Binder edits against an archaeal 4Fe-4S domain-containing protein

The binder covered a mixed surface on a 4Fe-4S domain-containing protein from Archaea: a hydrophobic patch formed by strands and the end of a helix, bordered by acidic side chains and a loop bearing a phenylalanine. The binder was an 83-residue helical miniprotein. None of these designs was made or tested, and all structures and binding outcomes are predictions.

Target sequence: MEISAITAPKAAGMDSLVSRVVTDPEMREIAEDMRRIGKERDDLGFVRDGNNLMESDALLLIGTKEHSGLGLDCAACGFESCKEFNEAEEIDFEFGGPNCIFKLLDLGIALGSAAKTAAIHNVDSRIMYRIGVSARRLNFLDATIVIGIPLSAEFKSPYFNRET

Starting binder: SILLHVYTKAAERLARRYLAAGSDRERERIRQQIKTTGFNMLPVMRDSGIHRTLQEVALDMDVSDDGRAVLMRVFAEVTREAQ

This is the structural model for those sequences.
């Protein structure tokens, strides 16, 4: 799956994609940070997604590195030219920016390929951006954007389906 | 392989449930789930370039000796049926 994500089709000649496999106890660190973010921001989505990560067996992180524009001057990123994109001051909030739209498309293809690979092997997965925000903040992956894919395979007893 | 890790955790849970089961009917149901897990692990290992047997993987699992024995018996069956 990690190999599949890295070998996904790309729009540019340079590979900007990075990935990392995360298991416990590091998954717990990320989940705890997400709950902390949720409390600080009064954002129940971070708490919910952190709880979902706590219940998972593994986590795949995929991100795109800081990159320059492709030279197409297409303005899809909101800059009038790739020169302006390349010269723009870096902004760093939940994610870093600016990002070329084609690098973001490459990231989306990698995420879809990883999720499809999990499904082919009967592993439950979900693409979750809030996991990536926390993982990036904790320096688990050096990238401008990080997205998480928690993974599980579960045969739950109907007798105890309330959950844990 | 991240997928192999996921299935390893599933197998460990199923082995613990097998040992805790209160009836032969429940044990047989869990045994079939372990068998399904083993069948799912084989293509994951192949696609990841892992050349170990299911039994070799079971040796590294976080289970009791009794739980490992259950896994190794069922995984031996899976290996035979997959050939």
């Amino acid at each position: 799956m990690e190999i599949s994500a890295i070998t996904a089709p790309k729009a540019a000649g340079m590979d900007s994609l990075v990935s990392r496999v995360v298991t416990d106890p590091e998954m717990r660190e990320i989940a705890e940070d997400m709950r902390r973010i949720g409390k600080e921001r009064d954002d129940l989505g971070f708490v919910r997604d952190g709880n979902n990560l706590m219940e998972s067996d593994a986590l795949l992180l995929i991100g795109t590195k800081e990159h320059s524009g492709l030279g197409l001057d297409c303005a899809a990123c909101g800059f009038e030219s790739c020169k302006e994109f390349n010269e723009a001051e870096e902004i760093d909030f939940e994610f870093g920016g600016p990002n070329c739209i084609f690098k973001l498309l490459d990231l989306g293809i990698a995420l879809g390929s990883a999720a499809k690979t999990a499904a082919i092997h009967n592993v439950d997965s979900r693409i979750m951006y809030r996991i990536g925000v926390s993982a990036r903040r904790l320096n688990f992956l050096d990238a401008t954007i990080v997205i998480g894919i928690p993974l599980s395979a579960e045969f739950k007893s109907p007798y105890f389906n309330r959950e844990t | 392989s991240i997928l192999l890790h996921v299935y390893t955790k599933a197998a460990e849970r199923l082995a613990r449930r097998y040992l805790a089961a209160g009836s032969d009917r429940e044990r047989e149901r869990i045994r079939q789930q372990i068998k399904t897990t083993g069948f799912n692990m084989l293509p994951v290992m192949r696609d990841s370039g892992i050349h170990r047997t299911l039994q070799e993987v079971a040796l590294d699992m976080d289970v009791s000796d009794d739980g490992r024995a259950v896994l190794m018996r069922v995984f031996a069956e899976v290996t035979r049926e997959a050939q």

At the start, the binder's first helix set I2, L3 and V6 into the patch around target V123 and L151, while its R13 formed salt bridges with target D57 and E154. The second helix lay against target H121, N122 and F155. Each variant was built from the best design so far, called the working design, and compared with it. Edits always refer to binder residues.

H5→S with P43→G left computed binding about the same. Binder H5 had rested against target T23, where serine made no lasting contact, and position 43 only grazed target H121 either way. Binder K9 gained a salt bridge to target D24 and a hydrogen bond to the D57 backbone, which may have offset the loss. The starting binder remained the working design.

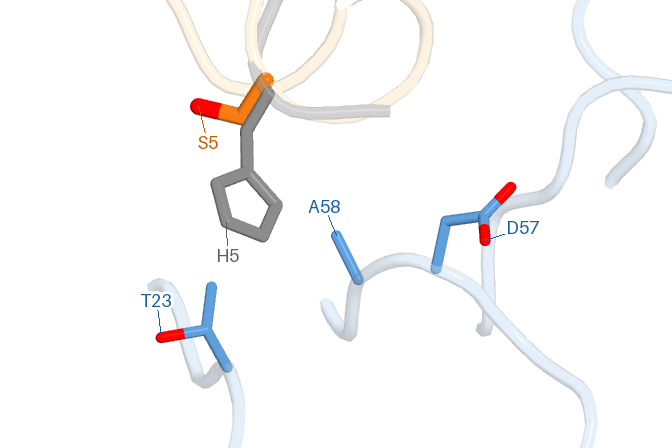
H5→S near target T23, D57 and A58, with the old side chain gray, the new one orange and target residues blue. Throughout, dashed lines are the polar contacts of just the one model drawn; the description keeps to bonds found in a majority of the models.

V44→Q, in the second helix, made the binder less likely to bind, by the model, and was dropped. Valine had sat against target H121, whereas glutamine hydrogen-bonded to it. Meanwhile binder D47 lost its bond to H121, N40 lost its bond to target N122, and Y7 left target A153. The longer polar side chain seemed to gain its bond at its neighbors' expense.

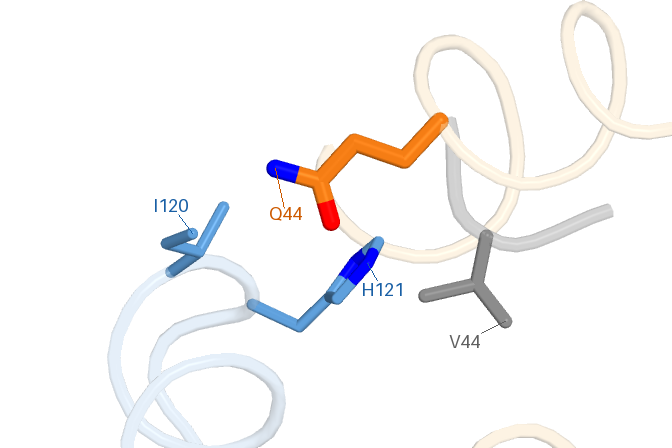
V44→Q beside target I120 and H121, with the old binder laid onto the new pose.

With Y7→H and A10→L, both in the first helix, computed binding went up. Histidine kept tyrosine's hydrogen bond to the target H121 backbone and its contact with V123, but gave up A153 and touched N122 without bonding to its backbone. Alanine had reached only target A153, while leucine extended to E154 and F155. Binder L3 also picked up target T117, and N40 settled against N122. Fuller nonpolar coverage of the loop was a plausible explanation, though neither edit was tried alone. Both entered the working design.

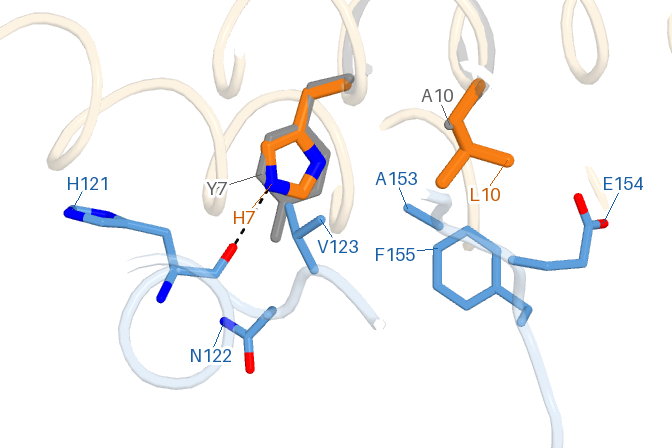
Y7→H and A10→L with target H121, N122, V123, A153, E154 and F155.

Pairing V6→T with D47→E made no clear difference to predicted binding. Threonine, shaped like valine but more polar, stayed against target V123, L151 and S152 and let go of D57 and A153. Glutamate preserved the hydrogen bond to target H121 without nestling against it as aspartate had, and binder L3 lost target T117. These conservative edits were tolerated but not kept.

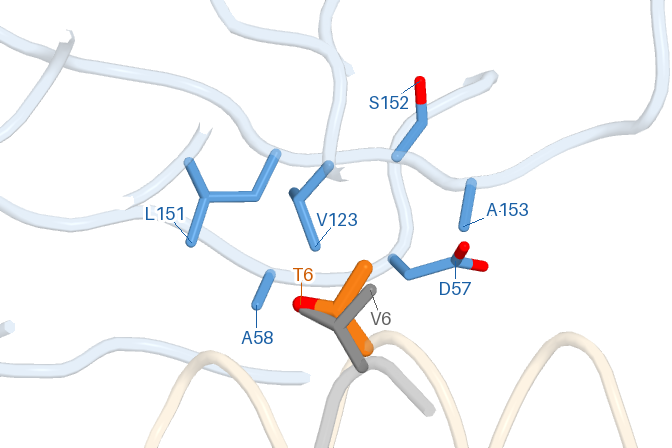
V6→T among target D57, A58, V123, L151, S152 and A153.

After I2→T, the binder was about as likely to bind, by the model. Isoleucine had spanned target M1, V21, A58, L60 and L151, while the smaller threonine held only V21. That so much could be lost at no evident cost suggested that this end of the helix contributed less than its contacts implied. The working design kept I2.

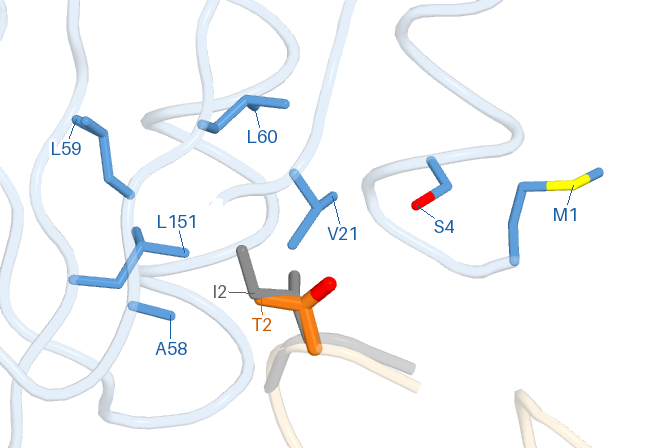
I2→T near target M1, S4, V21, A58, L59, L60 and L151.

V6→Y sent computed binding sharply down. Valine had fitted among target D57, V123, L151, S152 and A153, and with tyrosine the model could not place the binder reliably. Since threonine had been accepted here, the likely problem was an aromatic ring too large for the space between helix and target. The edit was discarded.

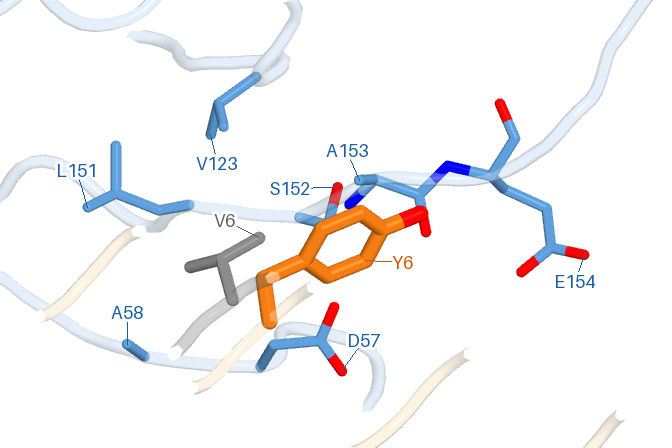
V6→Y laid onto the earlier design's pose, among target D57, A58, V123 and L151 to E154.

Computed binding held steady with R29→Q. Neither side chain at this second-helix position made a persistent contact with the target, so removing the charge had little at the interface to disturb. The working design was unchanged.

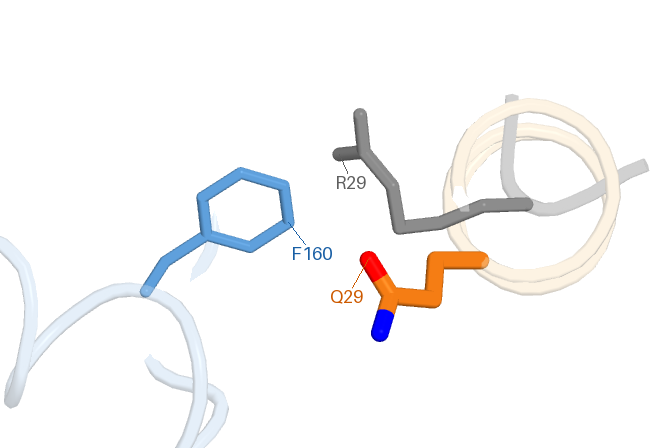
R29→Q with target F160.

The variant carrying I2→V and R13→A was far less likely to bind, by the model, and was rejected. It had no dependable pose from which to read new contacts. Valine shortened the side chain in the hydrophobic patch, and alanine could supply neither arginine's salt bridges to target D57 and E154 nor its hydrogen bond to the A153 backbone. Given the earlier tolerance of threonine at position 2, losing R13 was the likelier cause.

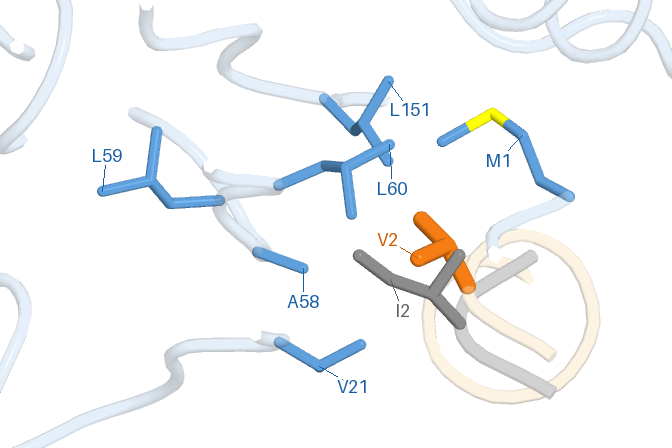
I2→V laid onto the earlier design's pose, near target M1, V21, A58, L59, L60 and L151.

R13→N with T37→R lowered computed binding steeply, leaving the binder's placement uncertain. Asparagine lacked the charge and reach that had let arginine link target D57 and E154. At position 37, a long charged side chain replaced one that had only brushed target F155. Either edit could have been responsible, although a second large drop on replacing R13 pointed toward that residue. Neither was retained.

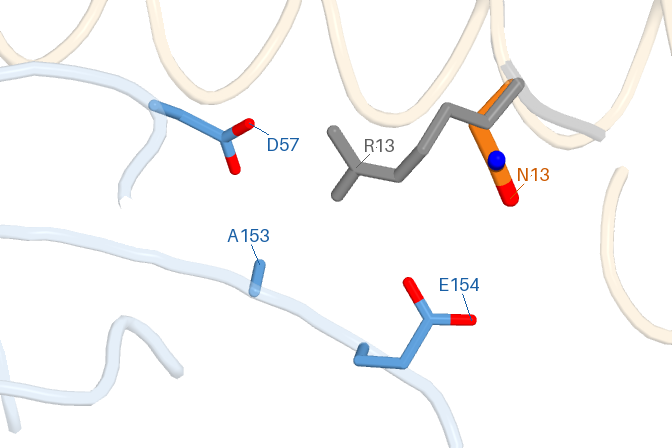
R13→N laid onto the earlier design's pose, beside target D57, A153 and E154.

Y18→L together with P43→A made the binder more likely to bind, by the model. The contacts did not explain this: position 18 had no lasting hold on the target before or after, and position 43 still only skimmed target H121. Alanine generally suits a helix better than proline, so the benefit may have lain in the binder's own fold, but the edits were not separated. Both joined the working design.

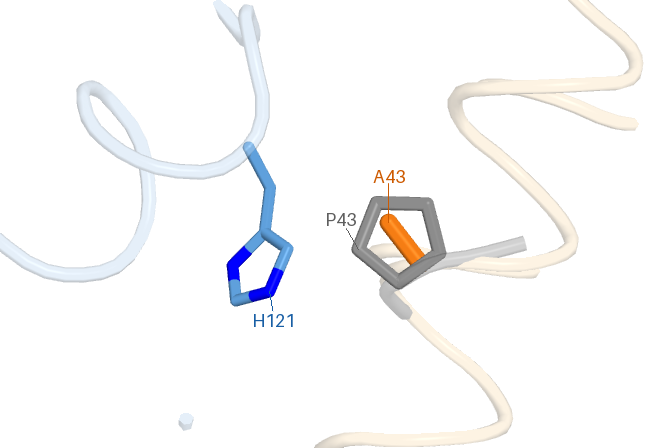
P43→A beside target H121.

Computed binding fell a long way with L14→V and T37→S. Valine still touched target F155, as leucine had, and serine met that ring more fully than threonine. However, binder T36 lost F155, and N40 lost both its hydrogen bond and its close fit to target N122. The smaller side chains may have changed how the second helix sat on the target. The pair was set aside.

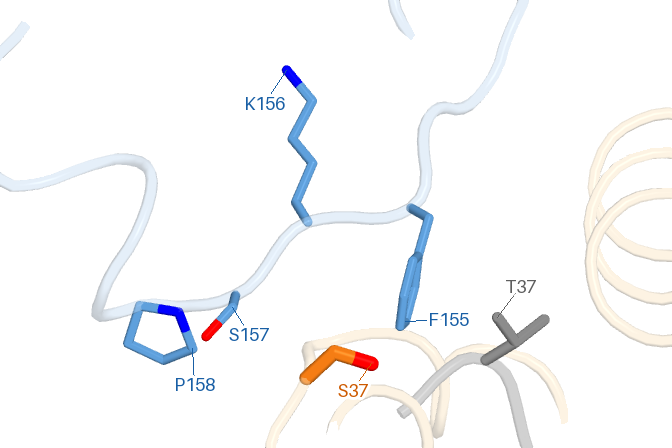
T37→S near target F155, K156, S157 and P158, with the old binder laid onto the new pose.

L3→Y plus A43→G produced no appreciable shift in computed binding. Tyrosine lay against target T117, A118, H121 and V123, keeping much of leucine's footing but not M1. Glycine gave up the faint contact with target H121, binder I2 lost target L60, and D47 lost its bond to H121. Position 3 appeared to have room for a ring, but the working design kept L3 and A43.

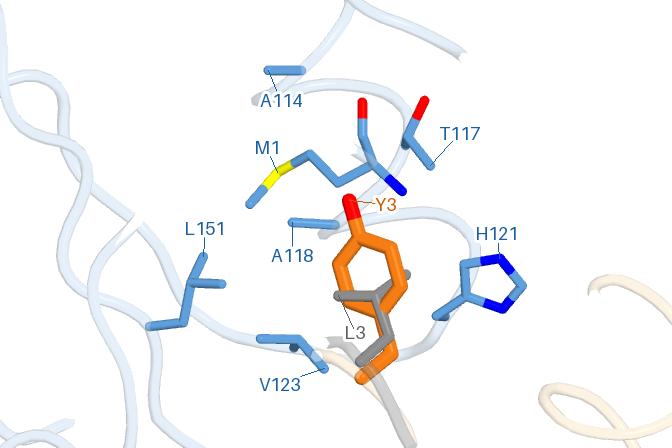
L3→Y among target M1, A114, T117, A118, H121, V123 and L151.

With L10→I and Q33→Y, the binder became much less likely to bind, by the model, and no trustworthy pose emerged. Leucine had covered target A153, E154 and F155, and glutamine had also leaned on F155. Isoleucine branches closer to the backbone and tyrosine adds bulk, so either might have spoiled the fit around that ring. Both edits were abandoned.

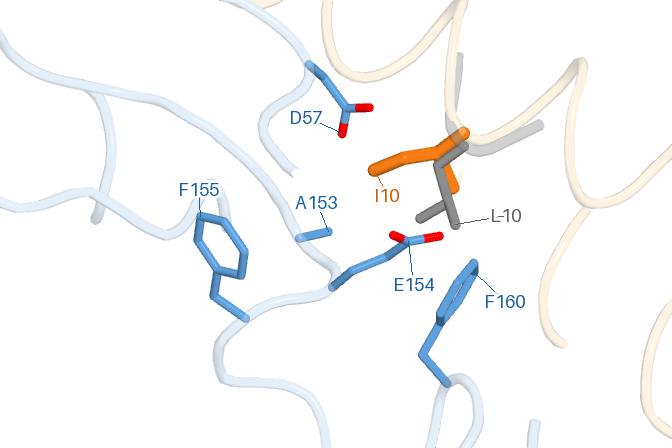
L10→I with target D57, A153, E154, F155 and F160.

Combining L10→F with V44→T drove computed binding far down. Phenylalanine kept target A153 and E154 but missed F155, and threonine scarcely reached target H121, where valine had rested. Binder L14 and Q33 also lost F155, and R13 lost its bond to the target A153 backbone. The larger side chain at position 10 may have crowded the loop away, though the weakened H121 contact could also have mattered. The working design stayed as it was.

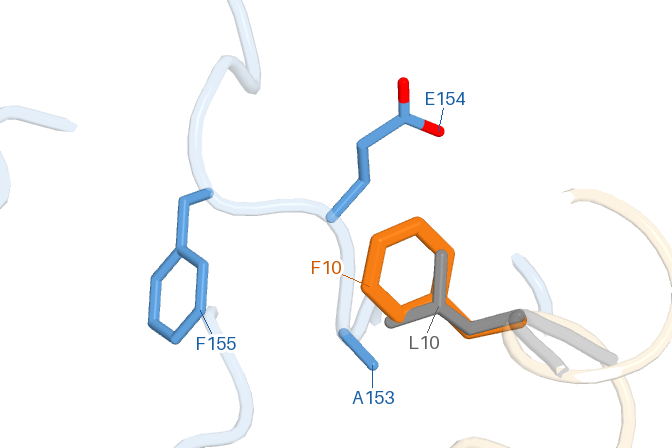
L10→F beside target A153, E154 and F155.

On its own, V63→I raised computed binding. This position lay in a binder loop, and neither residue engaged the target steadily, so the contacts gave no explanation. The extra carbon might have improved packing within the binder. I63 was carried into the working design.

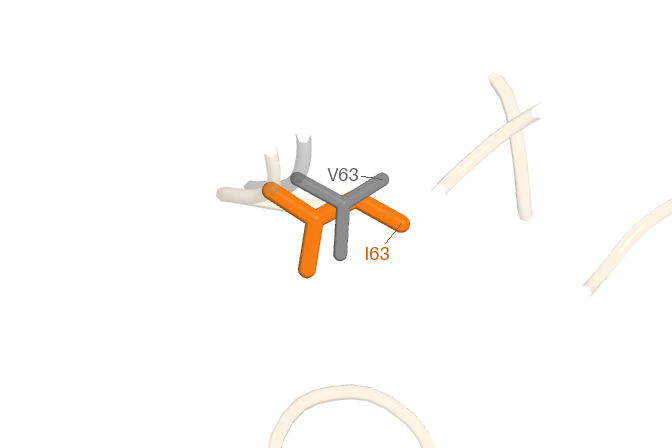
V63→I, with no target residue close enough to be drawn.

I2→V with L10→V left the binder less likely to bind, by the model, and was not adopted. At position 2, valine kept target M1, V21 and L151 but lost A58 and L60. At position 10, it reached only target A153, giving up E154 and F155, and binder V6 also lost A153. Because position 2 had tolerated shrinking before, reduced coverage of the loop seemed the more probable cause.

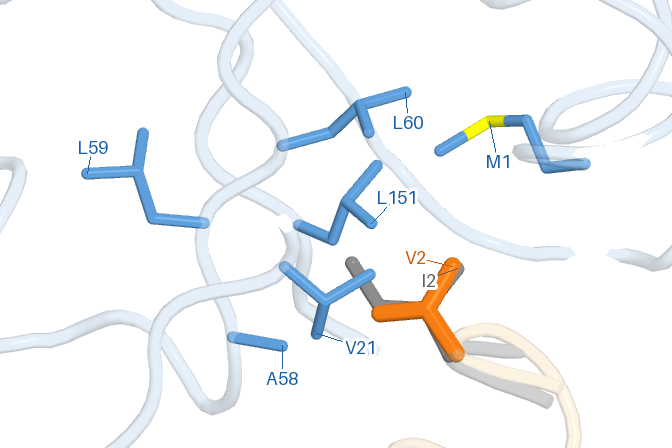
I2→V near target M1, V21, A58, L59, L60 and L151.

Computed binding went down with H5→N and R17→K. In the working design, histidine touched target T23 and hydrogen-bonded to the D57 backbone. Asparagine did neither, although binder K9 gained a bond to that backbone. Lysine preserved arginine's salt bridge to target E154. The visible loss was at position 5, but serine there had been tolerated in an earlier background, so the cause remained unclear. Neither edit was kept.

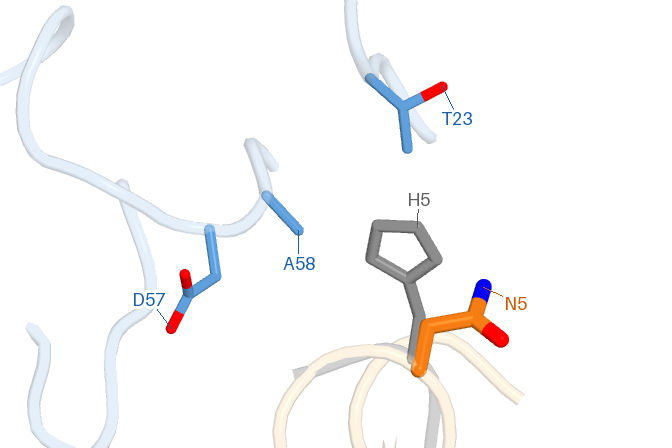
H5→N near target T23, D57 and A58.

L14→P made the binder far less likely to bind, by the model. Proline still touched target F155, but binder R13 lost its salt bridges to target D57 and E154 and its bond to the A153 backbone. New contacts from binder T36 and N40 to target K156, and from F39 to target P158, did not compensate. Proline cannot donate a backbone hydrogen bond, so it probably distorted the helix beside R13. The working design kept leucine.

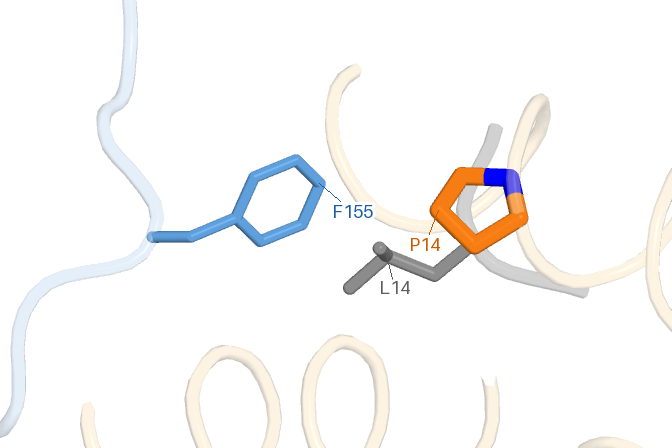
L14→P beside target F155.

The best design overall carried Y7→H, A10→L, Y18→L, P43→A and V63→I. It was far more likely to bind than the starting binder, by the model, and its interface was predicted with confidence.

Final binder: SILLHVHTKLAERLARRLLAAGSDRERERIRQQIKTTGFNMLAVMRDSGIHRTLQEVALDMDISDDGRAVLMRVFAEVTREAQ

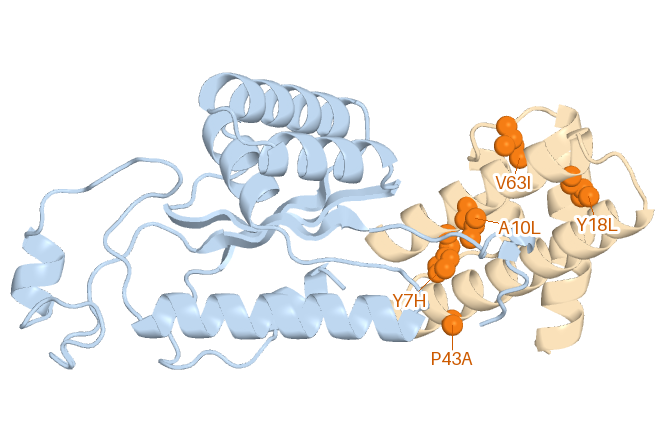
The final complex, with the target pale blue, the binder pale orange and the side chains that differ from the start as orange spheres.

For this target, the predictions favored an unbroken first helix with a compact side chain at position 6, facing target V123 and L151, and arginine at 13, linking target D57 and E154. They favored leucines at 10 and 14 against target F155, with binder Q33 and T36 also meeting that ring. Around target H121 and N122, they favored nonpolar V44 alongside the hydrogen-bonding H7, N40 and D47, while binder H5 and R17 added polar contacts to target D57 and E154, respectively. Binder positions 2 and 3 covered the hydrophobic patch but allowed more variation.

The clearest predicted liabilities were tyrosine at 6, proline at 14 and glutamine at 44, each tried alone. Every variant that replaced R13 or L10 also fared worse in the model, though always with a second edit present. Finally, predicted gains came from edits with little or no target contact, which suggested that the binder's own fold mattered alongside its interface.